# Shaping an antibody Fv against a bacterial metal-binding protein

The target was a metal-binding protein from Gammaproteobacteria.

Target sequence: MNNSKCFTNTECEYYPCHSVKGDLNCLFCYCPLYFLDCPGNFIMIDGKIKDCSSCVFPHQGEKSWDLVQAELQKAISK

Starting Fv, numbered sequentially along each chain: VH: QVQLQQPGSELVRPGASVKLSCKASGYSYTRYYSHWVKQRPGQGLEWIGNIVTGYGLTNYNEKFKRKATLTVDTSSNTAYMELSSLTSEDSAVYFCTVNNLQYWGQGTSVTVSS VL: DVVMTQTPLSLPVSLGDQASISCRSSQSSLDHKGKTFLHWYLQKPGQSPKLLIYKESIRLSGVPDRFSGSGSGTDFTLKISRVEAEDLGVYFCSQQEGDEQTFGGGTKLEIK

All structures and binding outcomes here came from computation, and none was measured.

## Heavy-chain aromatics around target Pro39

The first variant, heavy Tyr55Phe, lowered predicted affinity. In CDR-H2, the tyrosine had rested against target Phe57, Leu67 and Glu71 and hydrogen-bonded to Glu71 and Lys74. Phenylalanine kept the packing but made neither bond, suggesting that this partly oily, partly charged patch rewarded a ring with a polar tip.

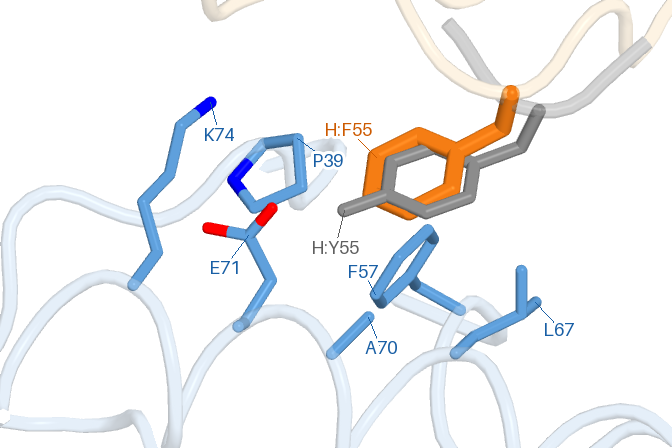
Heavy Tyr55Phe, with the old side chain gray, the new one orange, and target residues including Phe57, Leu67, Glu71 and Lys74 blue. Dashes in these pictures mark polar contacts in a single prediction; the discussion ignores those that don't recur across predictions.

Relative to the incumbent, still the starting design, heavy Tyr32Phe left the modelled interaction about the same. Either ring at this CDR-H1 position only grazed target Pro39, so the hydroxyl seemed dispensable. Tyrosine was retained.

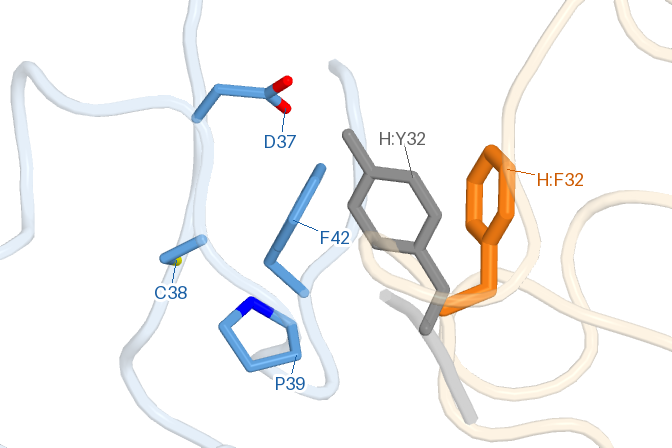
Heavy Tyr32Phe beside target Asp37, Cys38, Pro39 and Phe42.

The variant combining heavy Tyr33Trp with light Ser61Leu and Gly98Phe was predicted to grip the target far less tightly. Heavy Tyr33 had lain against target Pro39, Gly40, Asn41 and Phe57, whereas both light residues had made only glancing contact. No reliable bound structure emerged. Three larger side chains may have crowded the interface, but none could be blamed individually.

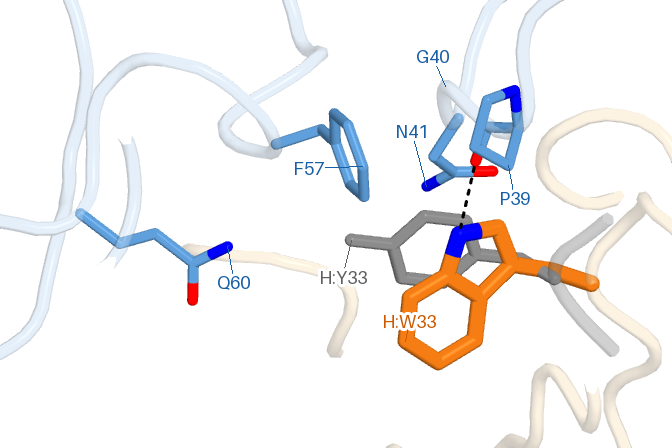
Heavy Tyr33Trp with target Pro39, Gly40, Asn41 and Phe57.

## CDR-H1 and the target's loop backbone

Heavy Tyr29Arg, when modelled, appeared to enhance binding greatly, and this variant became the incumbent. Tyrosine had made no persistent contact. Arginine hydrogen-bonded to the backbone of target Cys38, Pro39 and Gly40 and leaned on Phe42. Its long side chain ends in several hydrogen-bond donors, which probably suited the loop's exposed carbonyls. Nearby, heavy Arg31 lost its salt bridge to target Asp37 and settled against Pro39, Glu71 and Lys74.

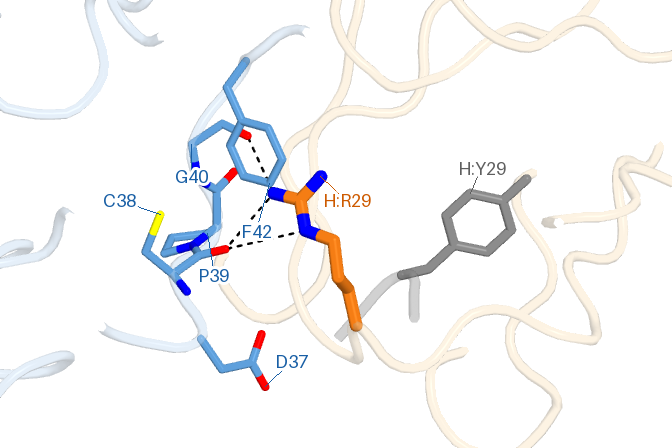
Heavy Tyr29Arg, with the old binder laid onto the new pose, beside target Cys38, Pro39, Gly40 and Phe42.

Heavy Ser28Lys and Arg29Asn, together with light Phe37Ser, were predicted to weaken binding. Heavy position 28 only brushed target Asp37 either way, but the shorter asparagine lost arginine's backbone bonds. In CDR-L1, serine traded the ring's packing on target Ser53 and Ser54 for a hydrogen bond to Ser54. Either loss could have mattered.

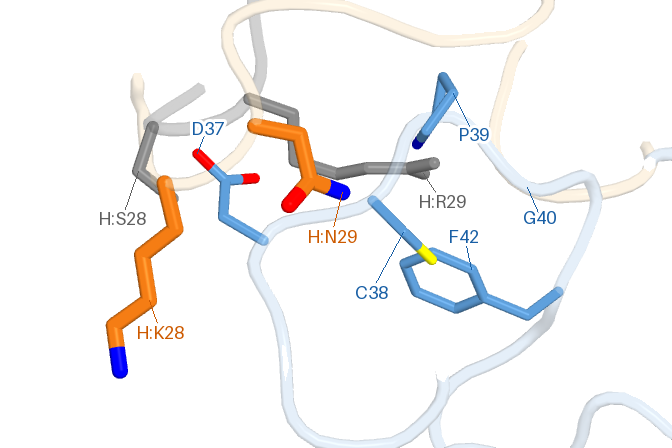
Heavy Arg29Asn and Ser28Lys near target Asp37 through Gly40 and Phe42.

## The margins of CDR-L3 and CDR-H1

The light Gly98Leu variant was expected to bind less avidly than the incumbent. Glycine in CDR-L3 had scarcely reached target Ser19, Ser54 and Val56, while leucine packed against Ser19, Val20 and Lys21. The added contact did not explain the decline; perhaps the loop needed glycine's small size or backbone freedom.

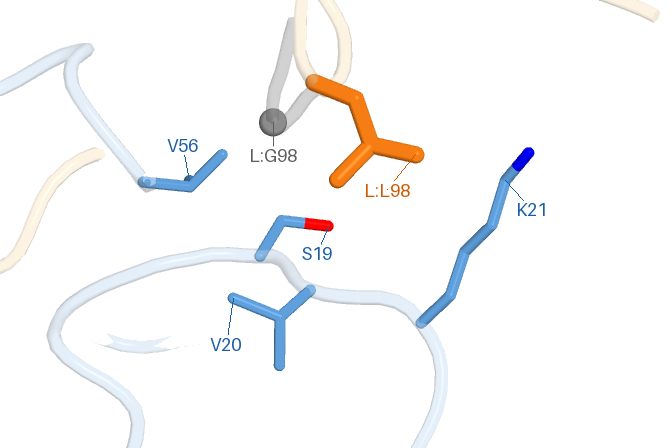
Light Gly98Leu with target Ser19, Val20, Lys21 and Val56.

Heavy Tyr32Ile reduced computed affinity. The faint contact with target Pro39 disappeared, as did heavy Arg29's bond to that residue's backbone. Since phenylalanine had been tolerated here, an aromatic ring may have supported CDR-H1 in a way that branched isoleucine could not.

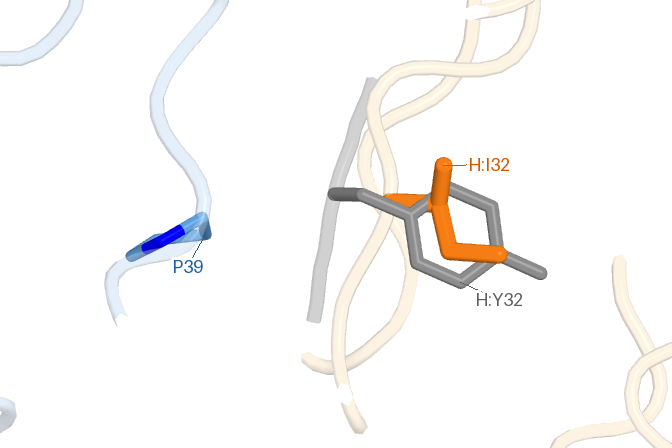
Heavy Tyr32Ile beside target Pro39.

## Around the target's acidic side chains

Heavy Arg31Ser with light Asp31His and Lys35Ile made the predicted interaction stronger, and all three mutations entered the incumbent. Heavy Arg31 had formed a salt bridge with target Glu71 but also sat near the positively charged Lys74. Serine simply rested on target Pro39, while neighboring heavy Thr30 gained hydrogen bonds to target Asp37. Heavy Tyr55 picked up target Ala70 and lost its contact with Pro39 and its bond to Lys74.

Neither new light residue contacted the target steadily. Relief of charge repulsion and a better-seated CDR-H1 were plausible explanations, although no variant separated the three mutations.

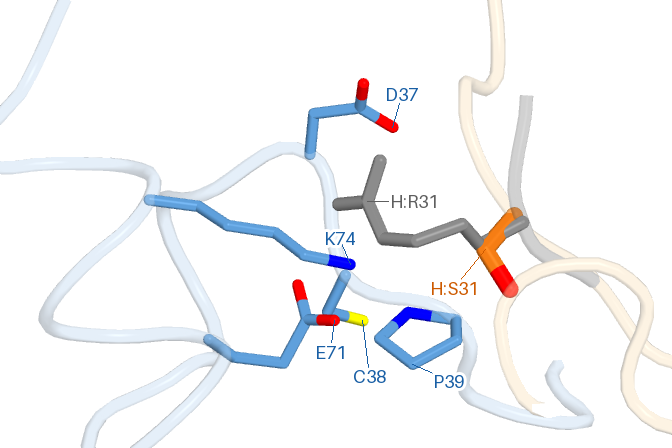
Heavy Arg31Ser among target Asp37, Pro39, Glu71 and Lys74.

The variant carrying heavy Thr30His with light Lys55Tyr and Gln96Ser held the target less tightly in the prediction. Histidine added contacts with target Cys38 and Glu71. In CDR-L2, tyrosine replaced lysine's salt bridge to target Asp51 with hydrogen bonding and packing, while light position 96 lost its slight contact with target Asn41 and Ser54. The missing charge pair may have outweighed the new contacts, but its effect was not isolated.

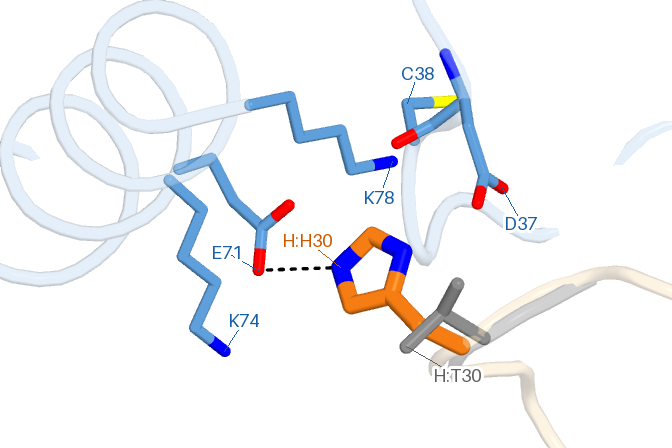
Heavy Thr30His with target Asp37, Cys38, Glu71 and Lys74.

Modelled together, heavy Tyr33Trp and Tyr55Phe and light Ser61His appeared to impair binding severely. Tryptophan bonded to the backbone of target Pro39 but gave up packing on Pro39, Gly40 and Phe57. Phenylalanine again lost the bond to target Glu71, and histidine exchanged serine's hydrogen bond to target Asp46 for simple contact. Heavy Tyr55Phe had already been unfavorable alone, so the larger drop hinted at a further cost from the other mutations.

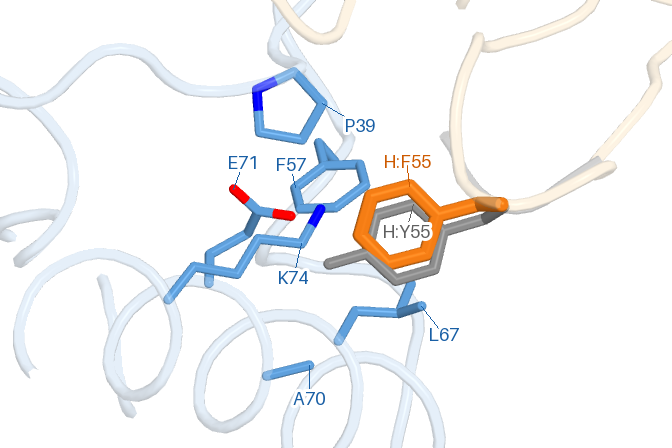
Heavy Tyr55Phe against target Phe57, Leu67, Ala70 and Glu71.

## The target's Ile43–Ile45 strand and the preceding loop

Light Ile58Met was predicted to strengthen binding and was carried forward. Isoleucine in CDR-L2 had only skimmed target Ile45, whereas the longer, flexible methionine packed against it, probably improving the hydrophobic fit. Heavy Arg29 lost its bond to target Pro39 here too, so that particular bond seemed inessential.

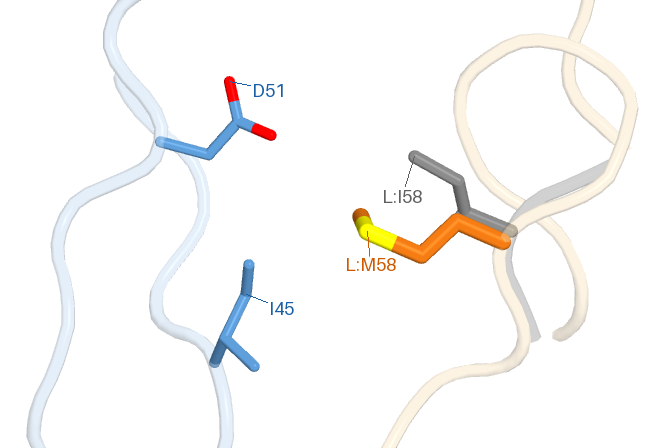
Light Ile58Met near target Ile45 and Asp51.

A variant with heavy Arg29Tyr and light His32Ser and Met58Ile was expected to bind far less avidly than the incumbent. Tyrosine lay against target Asp37, Cys38 and Phe42 without arginine's backbone bonds. Serine lost histidine's contact with target Cys17, and isoleucine drew back from target Ile45. Reversing two individually favorable mutations probably accounted for much of the loss, leaving the role of light His32 uncertain.

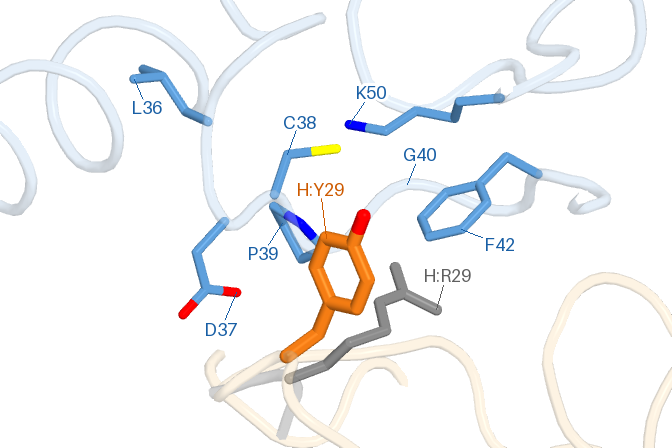
Heavy Arg29Tyr beside target Asp37, Cys38, Gly40 and Phe42.

Light Leu60Phe kept predicted affinity roughly unchanged and was not adopted. The ring packed on target Ile43, which leucine had hardly reached. However, light Met58 lost target Ile45, and light Tyr54 lost contacts with target Asp51 and Ser54. The gain was apparently offset at neighboring positions.

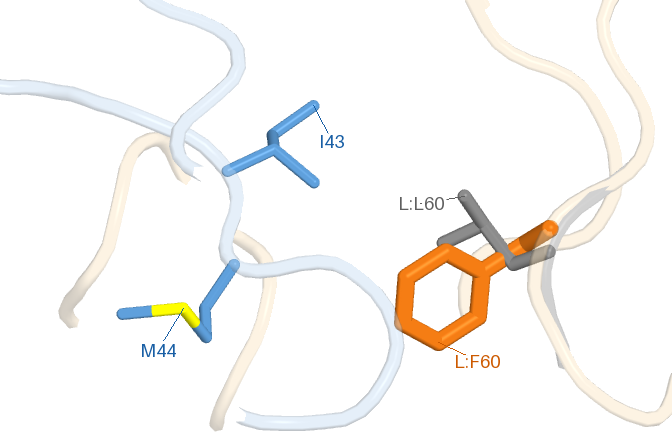
Light Leu60Phe with target Ile43 and Met44.

Relative to the incumbent, heavy Arg29Pro made the computed interaction weaker. Proline, which has no hydrogen-bond donor, lost the bonds to target Cys38 and Gly40 and only grazed Phe42. As with tyrosine and asparagine, the result suggested that this site needed both arginine's reach and its donors.

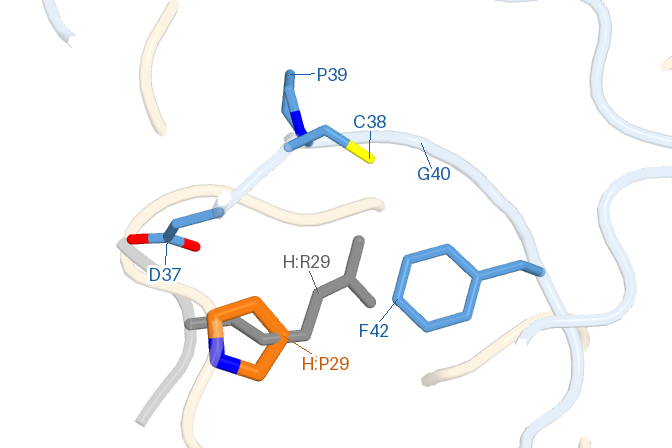
Heavy Arg29Pro near target Asp37, Cys38, Gly40 and Phe42.

The heavy Gln102Trp variant was predicted to grip the target less tightly. Both residues at this CDR-H3 position packed against target Ile43 and Met44, but only glutamine hydrogen-bonded to the Met44 backbone. Extra bulk seemed a poor substitute for an amide matched to the strand's edge.

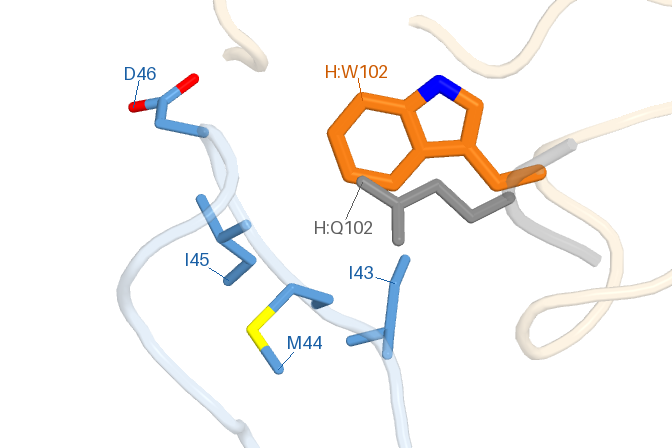
Heavy Gln102Trp along target Ile43, Met44, Ile45 and Asp46.

## The whole interface

The best design carried heavy Tyr29Arg and Arg31Ser with light Asp31His, Lys35Ile and Ile58Met, and was predicted to bind far better than the start.

Final Fv: VH: QVQLQQPGSELVRPGASVKLSCKASGYSRTSYYSHWVKQRPGQGLEWIGNIVTGYGLTNYNEKFKRKATLTVDTSSNTAYMELSSLTSEDSAVYFCTVNNLQYWGQGTSVTVSS VL: DVVMTQTPLSLPVSLGDQASISCRSSQSSLHHKGITFLHWYLQKPGQSPKLLIYKESMRLSGVPDRFSGSGSGTDFTLKISRVEAEDLGVYFCSQQEGDEQTFGGGTKLEIK

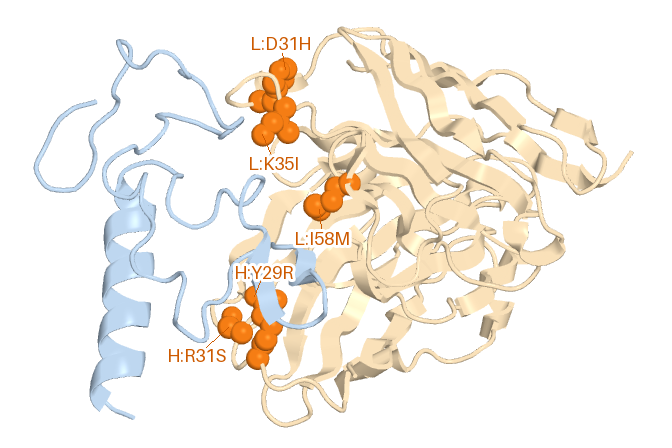
The final complex, with the target pale blue, the binder pale orange and side chains that differ from the start as orange spheres.

The predictions favored a heavy chain that engaged the target's backbone, through Arg29 at the Cys38–Gly40 loop and Gln102 at Met44. They also favored heavy Tyr55, with its ring on target Phe57 and Leu67 and its hydroxyl at Glu71, and a flexible hydrophobic methionine at light position 58 against target Ile45. Evidence from combined mutations pointed less firmly to a small residue at heavy 31, tyrosine at heavy 33, a ring at light 37 and a positive charge at light 55 opposite target Asp51. Heavy His35 and Asn100 hydrogen-bonded to target Asn41, though neither was varied.

The predictions disfavored replacing heavy Arg29, removing the ring at heavy 32, enlarging light Gly98, and giving up the hydrogen bonds of heavy Tyr55 or Gln102 for packing alone.